# Substitutions in a minibinder against a Methylobacillus repressor

The target is a repressor from *Methylobacillus* sp. MM3, or possibly one domain of it. Its site combines largely hydrophobic strands with loops bearing several acidic residues and a lysine.

Target sequence: MNAPSVLLRPLYSGKVIAGQSRFPSPAQDYELAELDLNQRLIANPPATFFMQVTGDSMTGVGIYPGSMLVVDKSKTPKSNSIVVALVDGELMVKRLYKRGSIIKLLSENDAYPPIVFSEGQELIVWGVVTYVISPAS

Starting 66-residue binder: SRLRLPPSQRQAIIFDIGRDQYERSGGDAEQVLRELRSAAARAPPEVRPQQEVAIRAFERYARENQ

All structures and binding outcomes here are computed; none is measured.

The binder begins with a short strand that pairs with the target's backbone. Its first helix lies against target Trp126 and Lys73, while its second and third helices meet the region from target Asp88 to Glu90. Each step modifies the best design so far, and substitutions carry forward only where stated.

## Step 1: Gln21→Leu + Val47→Ile

Gln21→Leu + Val47→Ile comes out ahead in the prediction and is carried forward. In the third helix, Ile47 rests on target Glu90 as valine did, with a larger nonpolar side chain. In the first helix, Gln21 grazed target Glu122 and Ile124, whereas Leu21 has no lasting contact. Better packing or leucine's helix preference may help, but the effects cannot be separated.

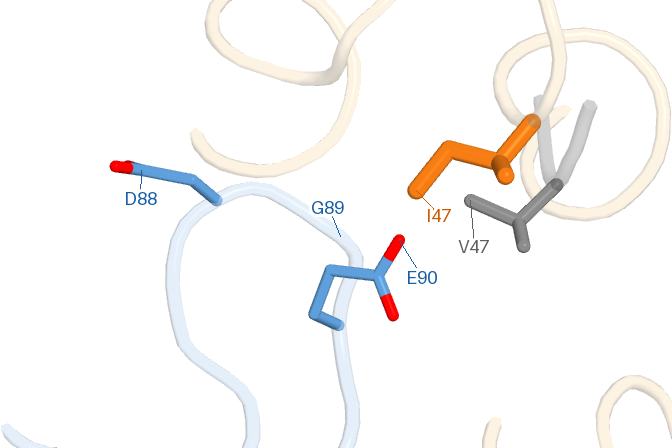
Val47→Ile beside target Asp88, Gly89 and Glu90, with the old side chain gray, the new one orange and target residues blue. Here and below, any dashes link polar atoms that lie close in one sampled model; the discussion ignores those that don't recur across predictions.

## Step 2: Ser1→Asp + Asp20→Glu

The prediction puts Ser1→Asp + Asp20→Glu behind the best design so far. Ser1 hydrogen-bonded to target Ser57 and the Val93 backbone; Asp1 loses these bonds, and neighboring strand contacts rearrange. Glu20 preserves the first helix's salt bridge to target Lys73, making the lost terminal anchor the likelier cause.

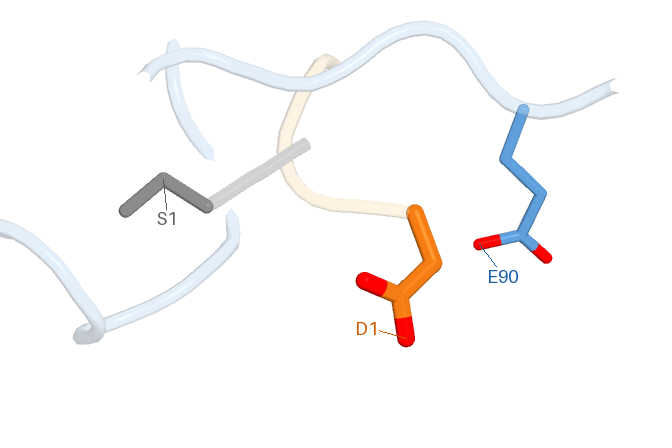
Ser1→Asp with target Glu90, the old binder laid onto the new pose.

## Step 3: Glu35→Gln + Ala43→Val

With Glu35→Gln + Ala43→Val, the design comes out behind. Gln35, in the second helix, turns a marginal contact with target Glu122 into a hydrogen bond, and loop residue Val43 settles against target Gly89. Binder Ile47 loses target Glu90, but these mostly favorable changes do not clearly explain the result.

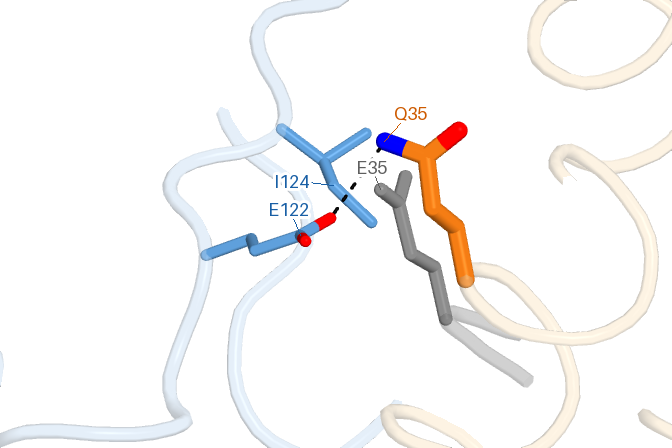
Glu35→Gln beside target Glu122 and Ile124.

## Step 4: Arg2→Pro + Arg42→His

Arg2→Pro + Arg42→His falls behind in the prediction. Pro2 still pairs with the backbone of target Thr54, but gives up arginine's salt bridge to target Glu90 and its contact with Met92. His42, in the second helix, stays against target Asp88. Removing positive charge beside these acidic residues plausibly hurts.

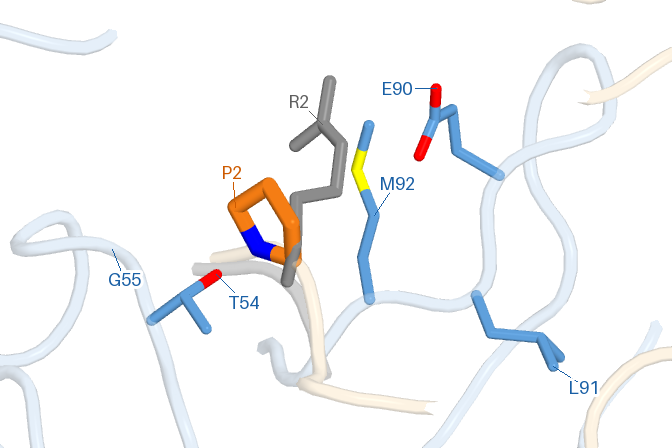
Arg2→Pro near target Thr54, Glu90 and Met92.

## Step 5: Ser1→Tyr + Ala43→Asn

Ser1→Tyr + Ala43→Asn comes out far behind. The variant cannot be placed reliably, so its contacts are unknown. Tyrosine may be too bulky where serine bonded to target Ser57, though Asn43 could also disturb the approach to target Asp88 and Gly89.

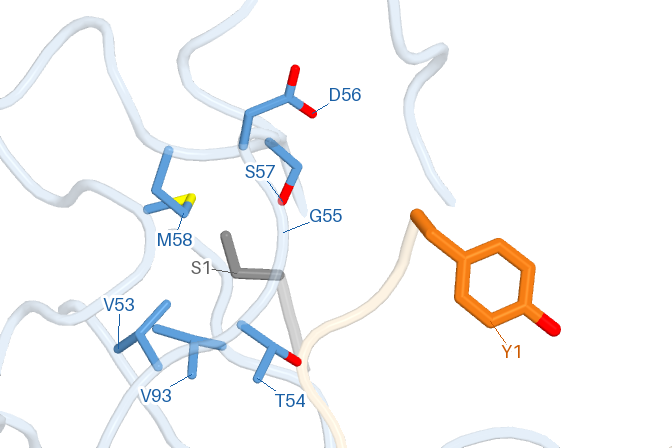
Ser1→Tyr laid onto the earlier design's pose, near target Asp56, Ser57 and Val93.

## Step 6: Asp16→Glu + Leu36→Ile

The prediction places Asp16→Glu + Leu36→Ile far behind. Glu16 retains the bonds to target Lys73 and Trp126, and position 36 makes no steady contact either way. Elsewhere, binder Asp20, Ile13 and Ala39 lose their links to target Lys73, Met51 and Gly89, respectively. The longer acid may displace the first helix, or β-branched isoleucine may unsettle the second.

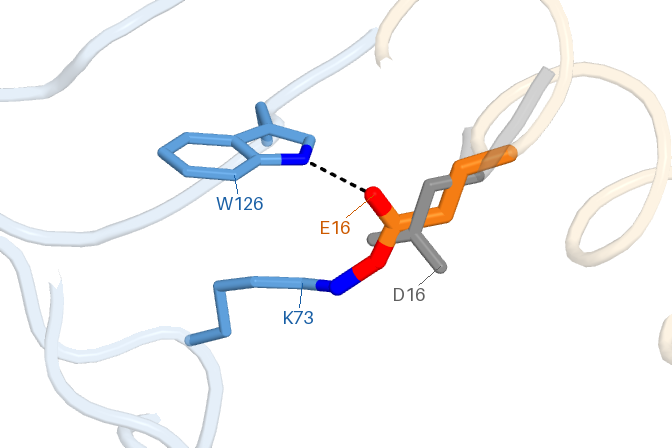
Asp16→Glu beside target Lys73 and Trp126.

## Step 7: Leu3→Thr + Arg4→Ser

Leu3→Thr + Arg4→Ser lands far behind. Leu3 lay against target Met51, Val84 and Val93; the smaller, polar threonine keeps only Val93 and bonds to target Ser57. Binder residue 4 switches backbone partners from target Gln52 to Thr54, the pose shifts, and Ser1 loses target Ser57. The strand appears to slip out of register.

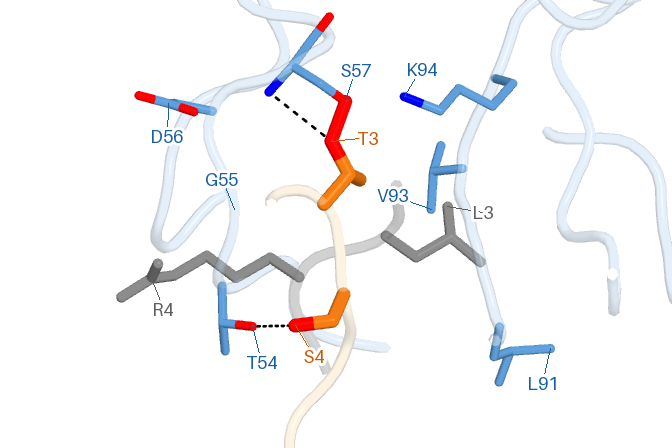
Leu3→Thr + Arg4→Ser near target Thr54, Ser57 and Val93, the old binder laid onto the new pose.

## Step 8: Asp16→Trp + Arg42→Tyr

With Asp16→Trp + Arg42→Tyr, the design comes out far behind. Trp16 lies against target Phe49 and Trp126, sacrificing aspartate's salt bridge to Lys73 and hydrogen bond to Trp126. Tyr42 stays on target Asp88, while binder Leu3 and Ile13 each lose a hydrophobic partner. Aromatic bulk seems a poor replacement for the lost interactions.

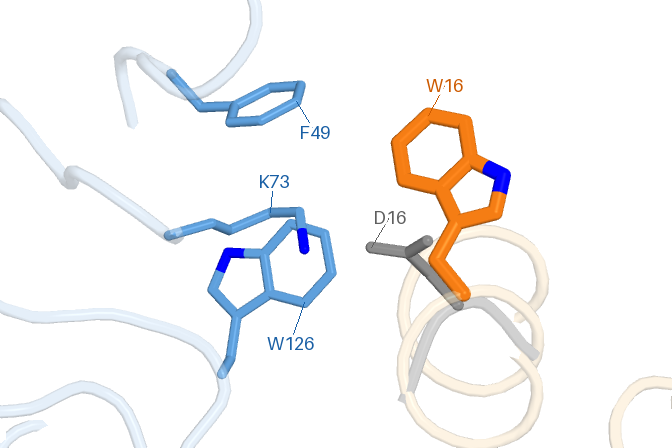
Asp16→Trp among target Phe49, Lys73 and Trp126.

## Step 9: Ser1→Asp + Ile17→Leu

Ser1→Asp + Ile17→Leu ends far behind in the prediction. Here Asp1 keeps the bonds to target Ser57 and Val93, but brings its negative charge close to target Asp56. Leu17, in the first helix, touches target Leu86, Ile124 and Trp126 as isoleucine did. Repulsion is a plausible cause, although a poorer leucine fit cannot be excluded.

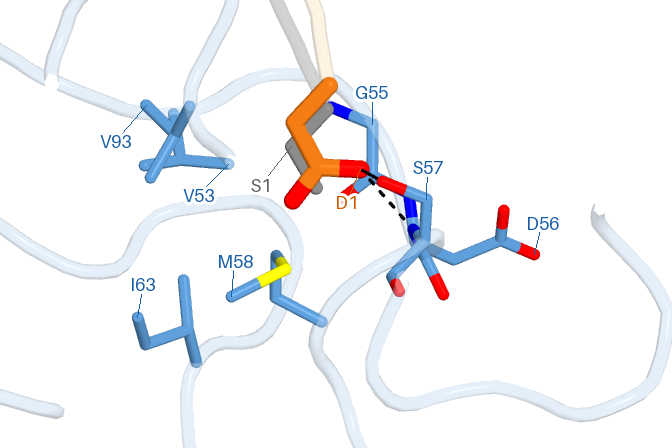
Ser1→Asp among target Asp56, Ser57, Met58 and Val93.

## Step 10: Leu3→Asn + Arg42→His

The prediction leaves Leu3→Asn + Arg42→His far behind. Asn3 abandons leucine's hydrophobic patch and only brushes target Glu90 and Leu91, while binder Ser1 loses bonds to target Ser57 and Val93. His42 remains on target Asp88. As in step 7, a polar residue at position 3 appears to loosen the strand.

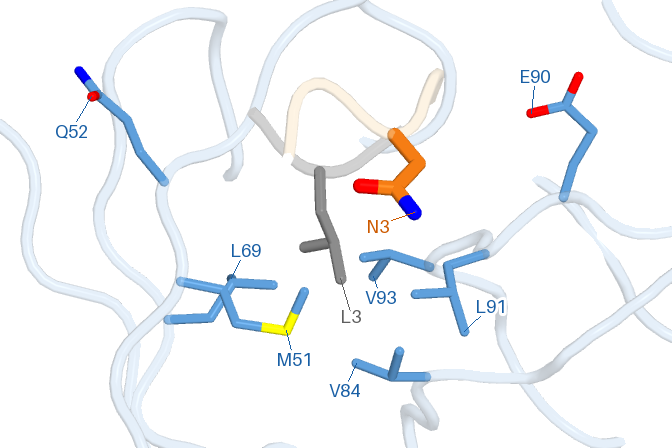
Leu3→Asn with target Met51, Val84, Leu91 and Val93.

## Step 11: Leu5→Glu + Arg42→Ala

Leu5→Glu + Arg42→Ala comes out far behind. Loop position 5 still only grazes target Leu91, and Ala42 still meets target Asp88, so contacts offer little explanation. Both substitutions make the binder more negative, which may suit this acidic site poorly.

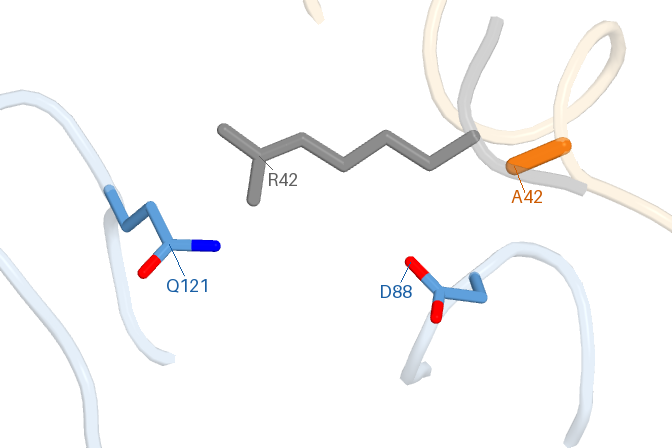
Arg42→Ala near target Asp88 and Gln121.

## Step 12: Arg42→Lys + Gln51→Phe

Arg42→Lys + Gln51→Phe comes out ahead, and both substitutions are carried forward. Lys42 keeps a positive side chain against target Asp88. In the third helix, Phe51 gives up glutamine's hydrogen bond to target Gly89 but still lies against it. Binder Ala43 also closes on that glycine, while Ala39 loses its bond there and Ile47 leaves target Glu90. A flat ring may suit glycine's exposed backbone, though neither substitution is tested alone.

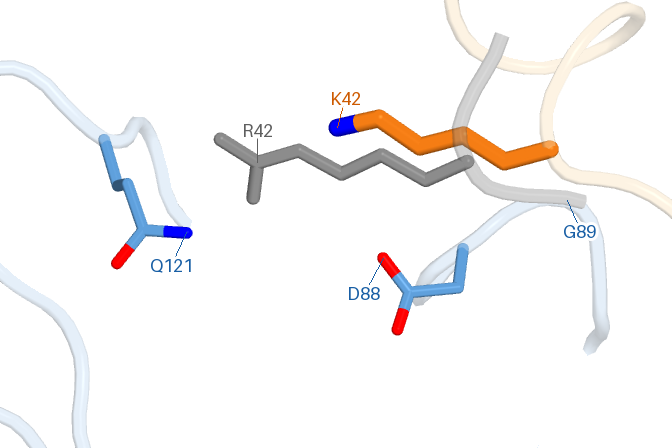
Arg42→Lys near target Asp88, Gly89 and Gln121.

## Step 13: Ser8→Ala + Gln9→Arg

Ser8→Ala + Gln9→Arg comes out about level and is not kept. Neither first-helix position holds a steady target contact before or after, consistent with the lack of change.

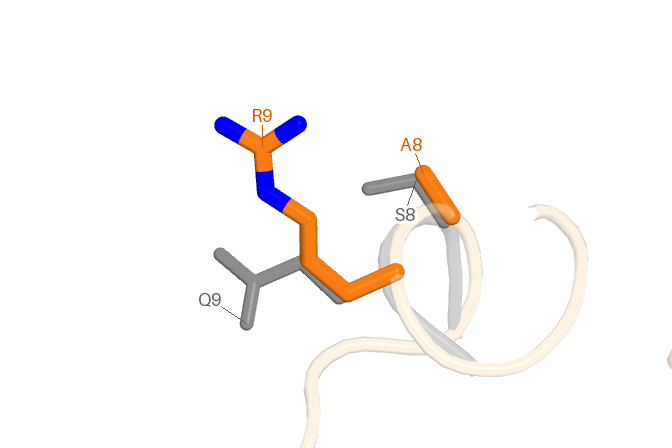
Ser8→Ala + Gln9→Arg, with no target residue close enough to draw.

## Step 14: Leu21→Pro + Arg24→Tyr

In the prediction, Leu21→Pro + Arg24→Tyr falls far behind, and no reliable pose emerges. Leu21 only brushed target Glu122, and Arg24 had no lasting contact. Proline, lacking a backbone amide hydrogen, probably disrupts the first helix and the contacts it supports.

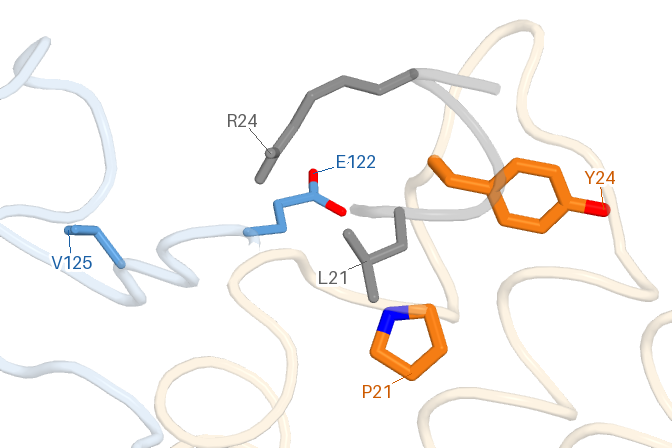
Leu21→Pro + Arg24→Tyr laid onto the earlier design's pose, near target Glu122 and Val125.

## Step 15: Ser1→Asp + Leu21→Arg

Ser1→Asp + Leu21→Arg comes out behind. Arg21 gains a salt bridge to target Glu122 and contact with Ile124, but Asp1 loses the bonds to target Ser57 and Val93, and binder Leu3 leaves target Val84. The strand's losses apparently outweigh the new ion pair.

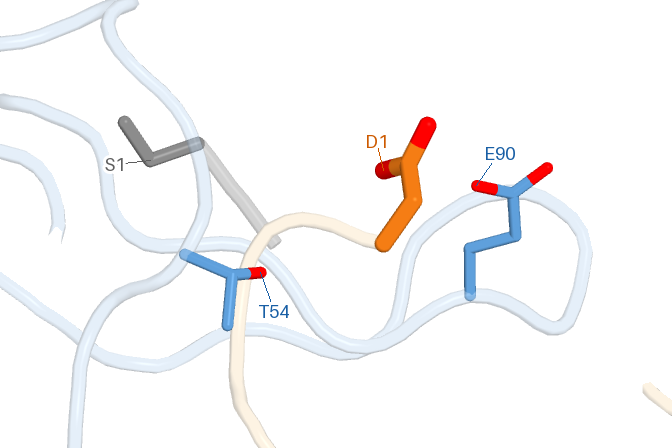
Ser1→Asp with target Thr54 and Glu90, the old binder laid onto the new pose.

## Step 16: Arg4→Asp + Lys42→Arg

The prediction puts Arg4→Asp + Lys42→Arg behind. Asp4 retains backbone pairing with target Gln52 and contact with Thr54, but loses the side-chain hydrogen bond to Gln52. Arg42 gains a salt bridge to target Asp88. The lost bond or added negative charge may be responsible, though the return to arginine could contribute.

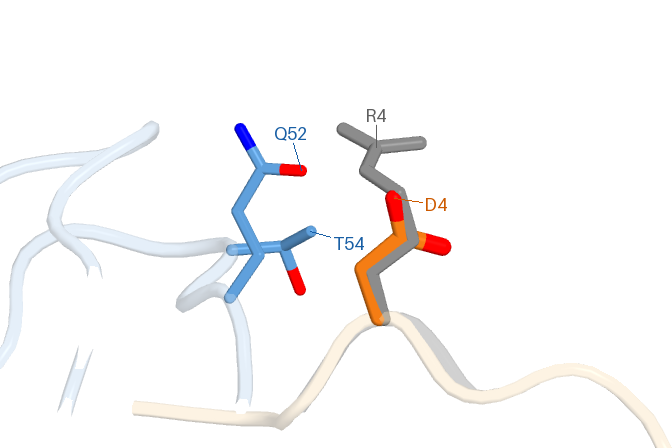
Arg4→Asp beside target Gln52 and Thr54.

## Gln21→Leu + Arg42→Lys + Val47→Ile + Gln51→Phe

The best design overall combines steps 1 and 12. It comes out far ahead of the start in the prediction, with a confidently modelled interface.

Final sequence: SRLRLPPSQRQAIIFDIGRDLYERSGGDAEQVLRELRSAAAKAPPEIRPQFEVAIRAFERYARENQ

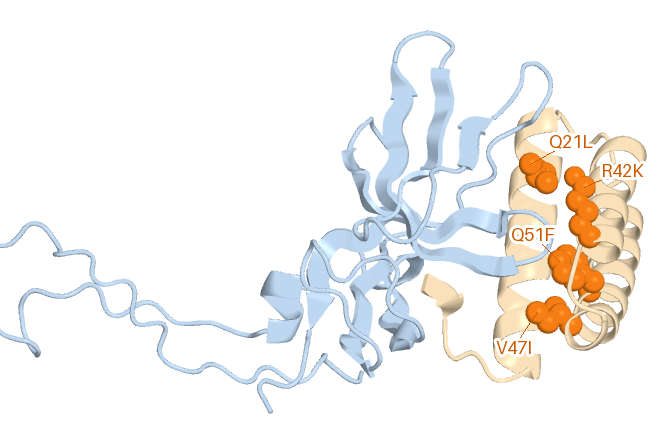
The whole final complex, with the target pale blue, the binder pale orange and side chains that differ from the start as orange spheres.

## What this target wants from a binder

Because substitutions come in pairs, preferences at single positions are inferences. The predictions favor an intact N-terminal segment: small, neutral Ser1 bonded to target Ser57, positive Arg2 beside target Glu90, hydrophobic Leu3 on target Met51, Val84 and Val93, and Arg4 bonded to target Gln52.

In the first helix, they favor nonpolar Ile13 and Ile17 around target Trp126, with the short acids Asp16 and Asp20 facing target Lys73. Against target Asp88 and Gly89, they favor positive Lys42 together with aromatic Phe51, in a design already carrying Leu21 and Ile47.

The predictions disfavor designs with an acidic or bulky residue at binder position 1, a polar one at 3, a larger one at 16, proline within the first helix, or added net negative charge. New contacts elsewhere do not rescue variants whose strand loses its anchors.